Scientist: Which surface does the binder cover?

Colleague: Two neighboring patches of a TetR family transcriptional regulator from Actinomycetes: a stretch of helix and loop, and a helical face beside it, both mixing charged and nonpolar side chains. All structures and outcomes here are computed, with each effect resting on how a modelled interface scores.

Scientist: The target sequence is MSVVADMAMCDNVAVADMCEEEVAVTPEGSTRSGLRERRRRSTRDEISAAALDLFESQGVEATTLEQIARAADVSARTVLRHFPTKEDAALLIHQDFADALEARLARDSGHPPMALLALVYSDVLGTYGTGDGPAARQMLRVCQLMTVSPALHTAGLRLDAEQSKRLVERIAKITGTDPELDLEPRLAVEITTAAVRVALEVWVTRIRRGNPVDARELFTQALRIIHAPPPGE

The starting design, an 82-residue minibinder with two helices, is SSATIEILELKLEIQRLLDQIFEIEREIRRIAEEIDDDDDDEDNEERYREIEEKQEEIERLERRVTDAQFRLRAAIRRLRRS

Predicted complex (target, then binder):
């Protein structure tokens, strides 16, 4: 039961840009206006970074929302508006991944359910590469913390279960099927989620052993294994 | 067998606990959206207290998830030996 498949989107900027359209961008006033808007766009990122830093330095149980708020230079109210719990604050990259999946599904409708999910996951995993980017590093930090924190691991399970339910409902709507009674939407989600989970587990292990490989490529390999015919056919 | 039933019951218990936590998080989000800097401090303090109580409930449920997961792993090991 691994929460590593609760993928993190590596690029919060893309989601933030869609949600936080700047009011005005002027060359002469851009430093003051841009700083306020950049601060607003980065508030979720700053809170999440503060949570991860504190979790790594003093442990998840010893960390309070008030400490996170202070470290991020925001009020406790501001933290709570973004994250109901401290564990959720550390899992921003998982939330952004879930949002990216939903946005991508909203734009596509011409594929069978398995192919659509494979495409969407592949697009998001394309930003992880071999582990060198900021999002990939954030994902690796979260994965490490989950190995030593039952509370953070449970929060990851929660996010995975919630996302899986939403994906099943979305796929059922696209295909005109029943999310509780029909096999297709549930199987499509279960299979692709398992493939992503295993691919990310291997990805993390390969990076830690000094043999990095592209995350998208591992996911593609996982899908080929799932679709391989039995021997002797 | 009784071991297979125990494993199924533990998986169902974990799922129910996660669903309860999810619903409590939805409640926290709703209360947090009601916090308004223009409201008086007593009203906001009550809302923060309500959120804190719900976070404590989540912590209790999380401990139950961890316990159920430990029992599930033990049950699986017993089944593999038989």
């Amino acid at each position: 039961m691994s929460v590593v498949a609760d993928m993190a989107m590596c690029d919060n900027v893309a989601v933030a840009d869609m949600c936080e359209e700047e009011v005005a961008v002027t060359p002469e006033g851009s430093t003051r206006s841009g700083l306020r808007e950049r601060r607003r766009r980065s508030t979720r990122d700053e809170i999440s970074a503060a949570a991860l830093d504190l979790f790594e330095s003093q442990g998840v149980e010893a960390t309070t929302l008030e400490q996170i708020a202070r470290a991020a230079d925001v009020s406790a109210r501001t933290v709570l508006r973004h994250f109901p719990t401290k564990e959720d604050a550390a899992l921003l990259i998982h939330q952004d991944f879930a949002d990216a999946l939903e946005a991508r599904l909203a734009r596509d409708s011409g594929h069978p359910p398995m192919a659509l999910l494979a495409l969407v996951y592949s697009d998001v995993l394309g930003t992880y590469g071999t582990g060198d980017g900021p999002a990939a590093r954030q994902m690796l930090r979260v994965c490490q913390l989950m190995t030593v924190s039952p509370a953070l691991h449970t929060a990851g399970l929660r996010l995975d279960a919630e996302q899986s339910k939403r994906l099943v409902e979305r796929i059922a709507k696209i295909t005109g099927t029943d999310p509780e009674l029909d096999l297709e939407p549930r199987l499509a989600v279960e299979i692709t989620t398992a493939a992503v989970r295993v691919a990310l587990e291997v990805w993390v292990t390969r990076i830690r052993r000094g043999n990095p490989v592209d995350a998208r490529e591992l996911f593609t390999q996982a899908l080929r294994i799932i679709h391989a015919p039995p021997p002797g056919e | 067998s009784s071991a297979t039933i125990e494993i199924l019951e533990l998986k169902l218990e974990i799922q129910r606990l996660l669903d309860q936590i999810f619903e409590i998080e939805r409640e926290i989000r709703r209360i947090a959206e009601e916090i308004d800097d223009d409201d008086d401090d007593e009203d906001n303090e009550e809302r923060y207290r309500e959120i804190e109580e719900k976070q404590e409930e989540i912590e209790r449920l999380e401990r139950r998830v961890t316990d159920a997961q430990f029992r599930l792993r033990a049950a699986i090991r017993r089944l593999r030996r038989s």

We compare each variant with the parent, the best design so far. What does D36Y+Y48W do?

Colleague: Binder Asp36 grazes target Arg77, while Tyr48 hydrogen-bonds to that arginine's backbone and rests against target Leu80. The pair is expected to reduce affinity. No reliable pose emerges, so the cause is unclear, though tryptophan lacks tyrosine's hydroxyl.

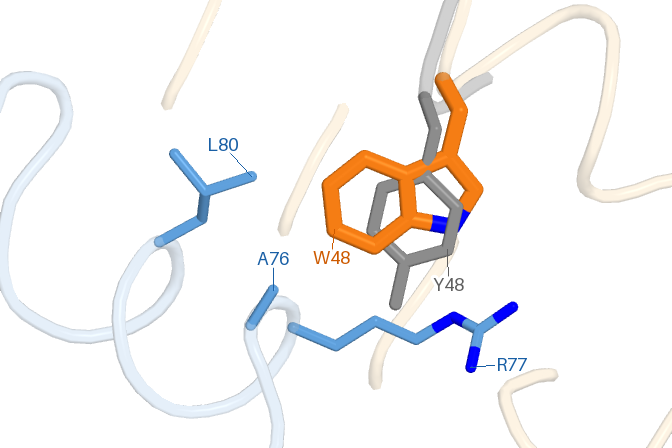
Y48W near target Ala76, Arg77 and Leu80, with the old side chain gray, the new one orange and target residues blue. Only one of the repeated predictions is pictured each time, with dashes for its possible hydrogen bonds; some don't hold up in repeat predictions, and the text doesn't count them.

Scientist: And L18M?

Colleague: Binder Leu18 lies against target Leu157 and Arg158. Methionine is expected to hurt, and the binder's placement is uncertain. Perhaps branched leucine fits better than a flexible chain.

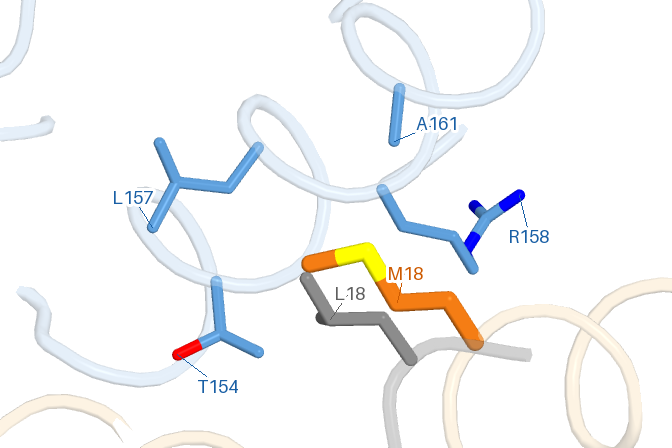
L18M near target Leu157 and Arg158.

Scientist: What about F22Y+I51N?

Colleague: Binder Phe22 touches target Glu162, and Ile51 touches target Leu80. This variant is far inferior by the score, with no trustworthy pose. Both substitutions add polarity to nonpolar contacts, and either could be responsible.

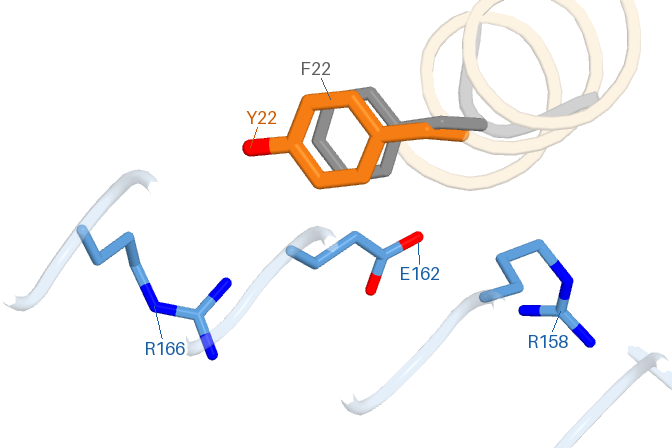
F22Y near target Arg158, Glu162 and Arg166.

Scientist: How does E25A+I58V+E62K fare?

Colleague: Binder Glu25 and Glu62 both form salt bridges with target Arg158. They also touch target Pro84 and Thr154, and sit near like charges on target Asp88 and Glu87, respectively. Ile58 brushes target Thr85 and Arg158. Affinity is expected to fall sharply. The pose is unresolved, but removing both acids and putting lysine near the arginine may be costly.

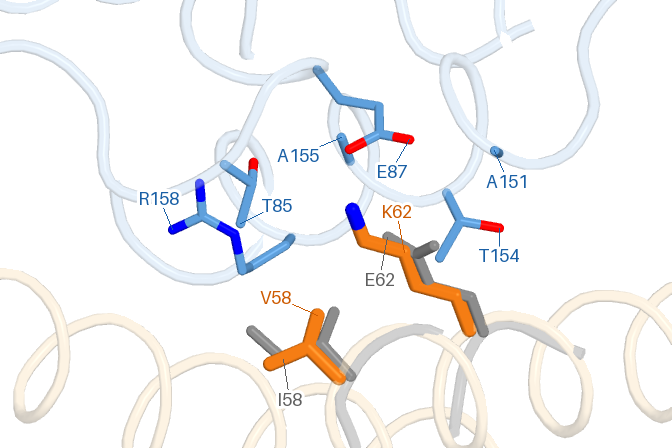
E62K and I58V near target Thr85, Glu87, Thr154 and Arg158.

Scientist: And F22W+E25Q+I35V?

Colleague: Phe22 and Glu25 have the contacts just described, and binder Ile35 meets target Arg77 through packing and a backbone hydrogen bond. The combination is expected to hurt. Without a dependable pose, the effects of size and charge can't be separated.

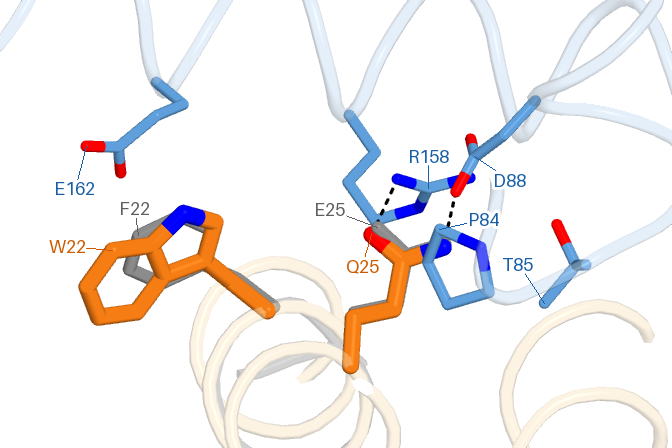
E25Q and F22W near target Pro84, Asp88, Arg158 and Glu162.

Scientist: What happens with E62Y?

Colleague: Binder Glu62 touches target Thr154 and pairs with Arg158, close to the acidic Glu87. Tyrosine is expected to enhance affinity greatly, and this becomes the parent. The ring spreads across target Glu87, Ala151, Thr154 and Ala155. Broader packing and less repulsion probably outweigh the lost salt bridge, although binder Glu59 now sits near Glu87.

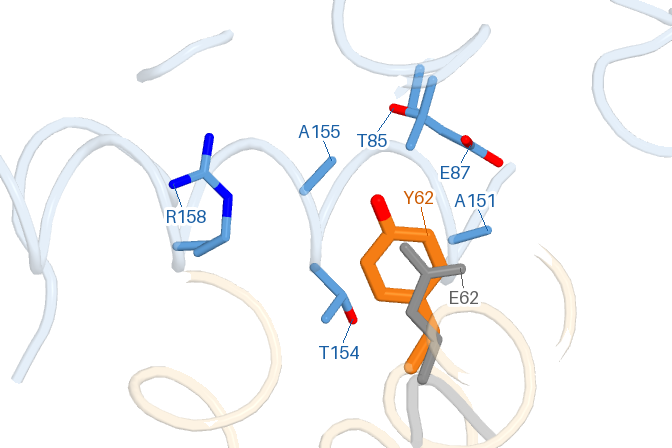
E62Y near target Glu87, Ala151, Thr154 and Ala155.

Scientist: What does F22K do to that parent?

Colleague: Binder Phe22 now lies against both Arg158 and Glu162 of the target. Lysine is expected to hurt badly. It keeps only the Glu162 contact, and binder Asp19 loses its salt bridge to target Lys165. In this parent, the ring's packing along the arginine may matter.

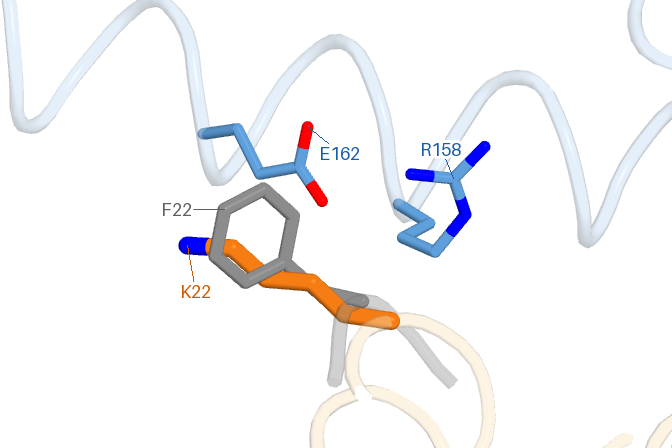
F22K near target Arg158 and Glu162.

Scientist: And Y48K?

Colleague: Binder Tyr48 holds the target's Arg77 backbone and Leu80. The substitution is expected to reduce affinity. Lysine makes no lasting target contact, suggesting that tyrosine's combination of ring and hydroxyl suits this spot.

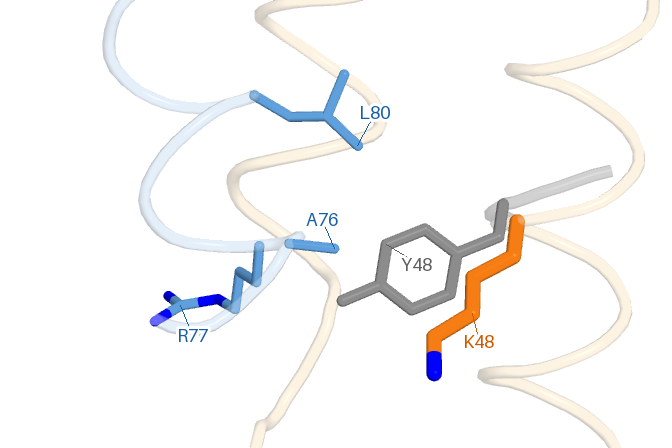
Y48K near target Ala76, Arg77 and Leu80.

Scientist: What about E46R+E59H?

Colleague: Binder Glu46 has no stable target contact, while Glu59 faces a like charge in target Glu87. The variant is superior by the score, and both substitutions carry forward. His59 touches and hydrogen-bonds to Glu87, and binder Ile58 settles against target Thr85, though binder Arg29 nears target Arg158 and the Asp19 bridge goes. Trading repulsion for a hydrogen bond is a plausible reason. Arg46 still makes no steady contact, but its contribution isn't isolated.

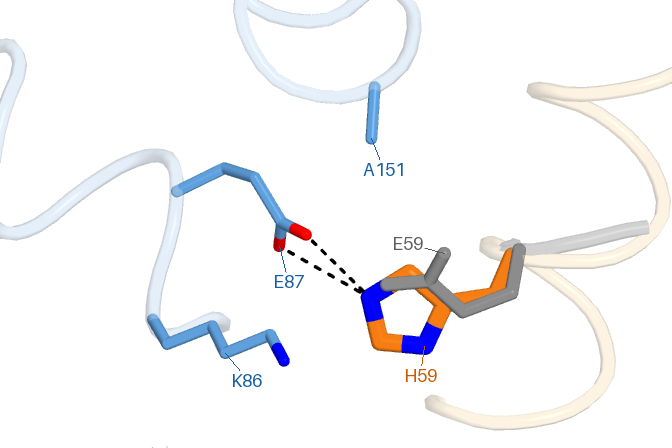
E59H near target Lys86, Glu87 and Ala151.

Scientist: How about I21D+E33W+Y62Q?

Colleague: Binder Ile21 rests on target Arg158, Glu33 skims target Arg81, and Tyr62 covers its patch around target Thr154. A large loss of affinity is expected. Asp21 gains a salt bridge to Arg158 and Trp33 packs against Arg81, but Gln62 retains only Thr154. Losing the ring may outweigh those gains, though all three changed together.

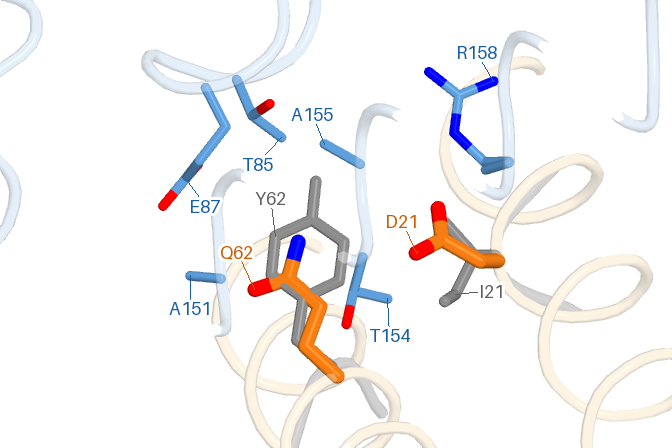
Y62Q and I21D near target Glu87, Ala151, Thr154, Ala155 and Arg158.

Scientist: And Y62V alone?

Colleague: Binder Tyr62 spans target Glu87, Ala151, Thr154 and Ala155. Valine is inferior by the score. It reaches only Ala151 and Thr154, and binder Ile58 leaves target Thr85. Being nonpolar seems insufficient here without the ring's reach.

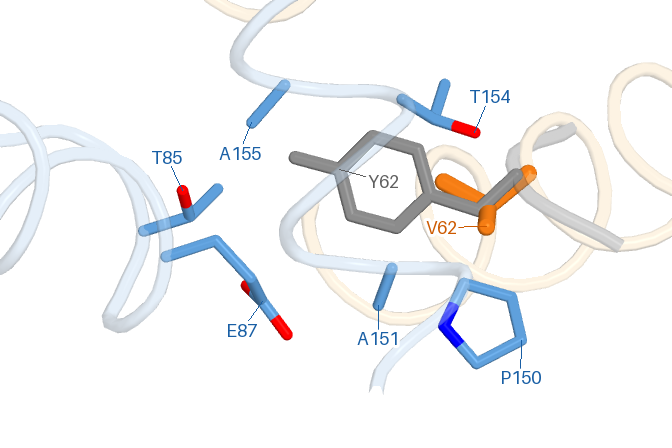
Y62V near target Glu87, Ala151, Thr154 and Ala155.

Scientist: What does F22K+E25I+Q69E give?

Colleague: Binder Phe22 touches target Arg158 and Glu162, Glu25 bridges to Arg158 beside target Pro84 and Asp88, and Gln69 grazes target His153, Thr154 and Leu157. Predicted affinity is about unchanged, so the parent stays. Lys22 keeps only Glu162 and approaches the like charge of target Lys165. Ile25 packs against Pro84 and Arg158 with no repulsion from Asp88, and Glu69 hydrogen-bonds to His153. F22K alone was expected to hurt badly, so its companions or the newer parent may compensate.

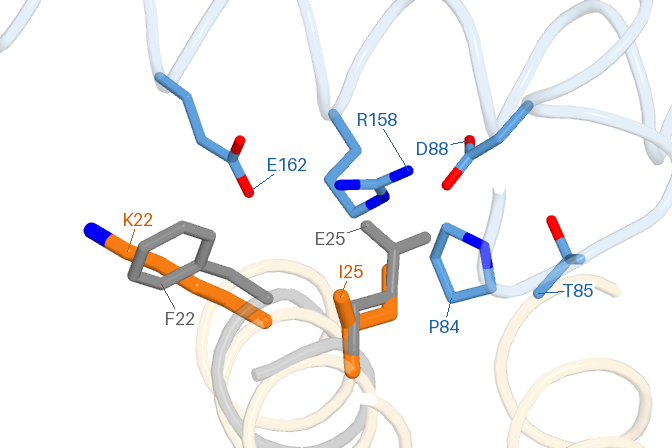
E25I and F22K near target Pro84, Asp88, Arg158 and Glu162.

Scientist: And A32V?

Colleague: Binder Ala32 sits against target Leu80. The variant is level with the parent by the score and isn't kept. Valine also reaches target Arg81, so there seems to be room, but little reward for filling it.

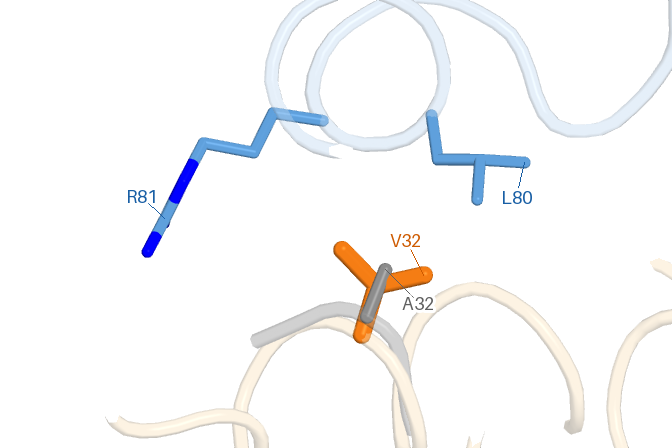
A32V near target Leu80 and Arg81.

Scientist: What about K11Q+I35M?

Colleague: Binder Lys11 has only a glancing contact with target Met1, and Ile35 leans on target Arg77. The pair is expected to make little difference and is dropped. Gln11 has no steady partner, while Met35 keeps Arg77 and adds a backbone hydrogen bond with target Arg81. The Asp19 bridge returns too, without evident benefit.

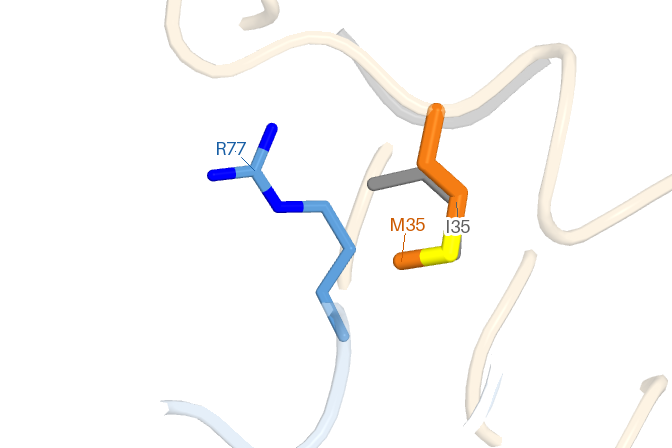
I35M near target Arg77.

Scientist: And E52A+R63A?

Colleague: Binder Glu52 lies near the like-charged target Glu66, while Arg63 has no regular partner on the target. No real change in affinity is expected, and the parent stands. Neither alanine makes lasting target contact, so that repulsion is probably minor.

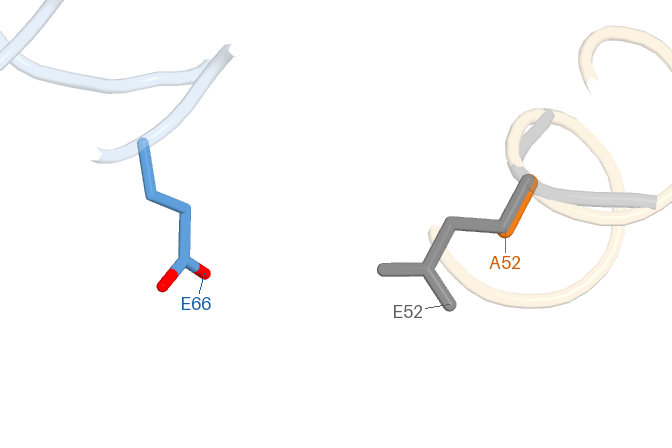
E52A near target Glu66.

Scientist: How does I51V compare?

Colleague: Binder Ile51 packs against target Leu80. The score is much the same, so isoleucine stays. Valine preserves the contact, suggesting that a smaller nonpolar side chain suffices.

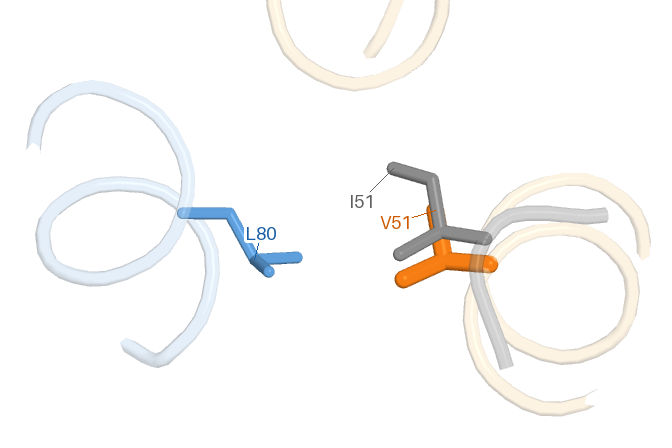
I51V near target Leu80.

Scientist: What about E25V+D40E+Q69E?

Colleague: Binder Glu25 pairs with target Arg158 beside Pro84 and Asp88, Asp40 has no steady target contact, and Gln69 brushes the area around target His153. The set is expected neither to help nor to hurt, and isn't adopted. Val25 still touches Pro84 and Arg158, and Glu40 stays unengaged. Glu69 hydrogen-bonds to His153 and touches target Leu157, and Tyr62 gains a hydrogen bond to Arg158. These gains may offset the lost salt bridge and the packing lost at binder Ala32 and Ile58.

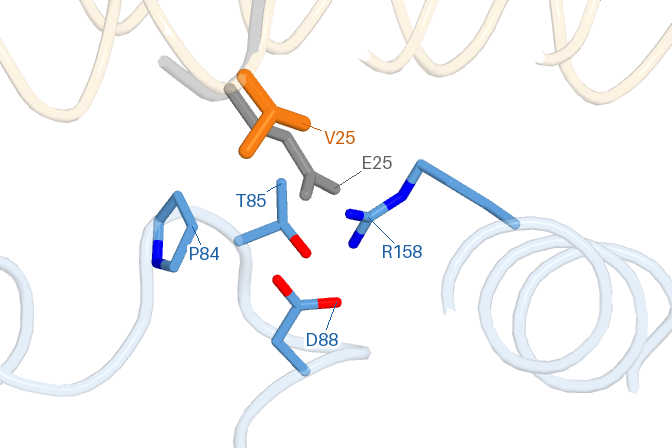
E25V near target Pro84, Thr85, Asp88 and Arg158.

Scientist: And R29Y+D39E+Q69E?

Colleague: Binder Arg29 touches target Pro84 near the positive Arg158, Asp39 has no stable target contact, and Gln69 again skims target His153. Together they are expected to enhance affinity, and all are kept. Tyr29 packs against target His82 and Pro84 and hydrogen-bonds to the His82 backbone. Glu69 bonds to His153, the Asp19 bridge returns, and Glu39 remains unengaged. Swapping repulsion for aromatic packing may explain the gain, but no variant isolates it.

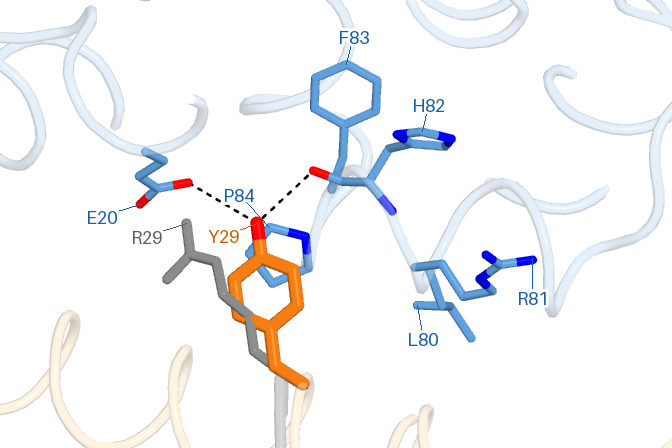
R29Y near target His82, Phe83 and Pro84.

Scientist: Which design is best overall?

Colleague: That one, which carries R29Y+D39E+E46R+E59H+E62Y+Q69E. It is far superior to the start by the score, with a confidently predicted interface. Its sequence is SSATIEILELKLEIQRLLDQIFEIEREIYRIAEEIDDDEDDEDNERRYREIEEKQEEIHRLYRRVTDAEFRLRAAIRRLRRS

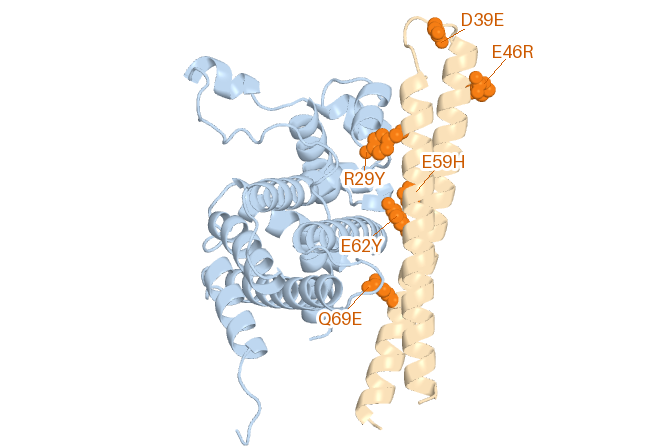
The final complex, with the target pale blue, the binder pale orange and side chains that differ from the start as orange spheres.

Scientist: So what does this target want from a binder?

Colleague: The predictions favor, most clearly, tyrosine at binder position 62, covering target Glu87, Ala151, Thr154 and Ala155. They also favor keeping binder Leu18 and Phe22 along target Arg158, and Tyr48 at target Arg77 and Leu80. With support only from combinations, they favor a hydrogen-bond donor such as His59 facing target Glu87, Tyr29 against target His82 and Pro84, and perhaps Glu69 at target His153. Binder positions 32 and 51 accept valine, and 25 can be acidic or, alongside other substitutions, branched and nonpolar.

They argue against shrinking the side chain at binder position 62, methionine at 18, lysine at 48 and an uncompensated lysine at 22. Acids facing target Glu87 also look unfavorable, and extra contacts around target Arg81 bring no clear predicted gain.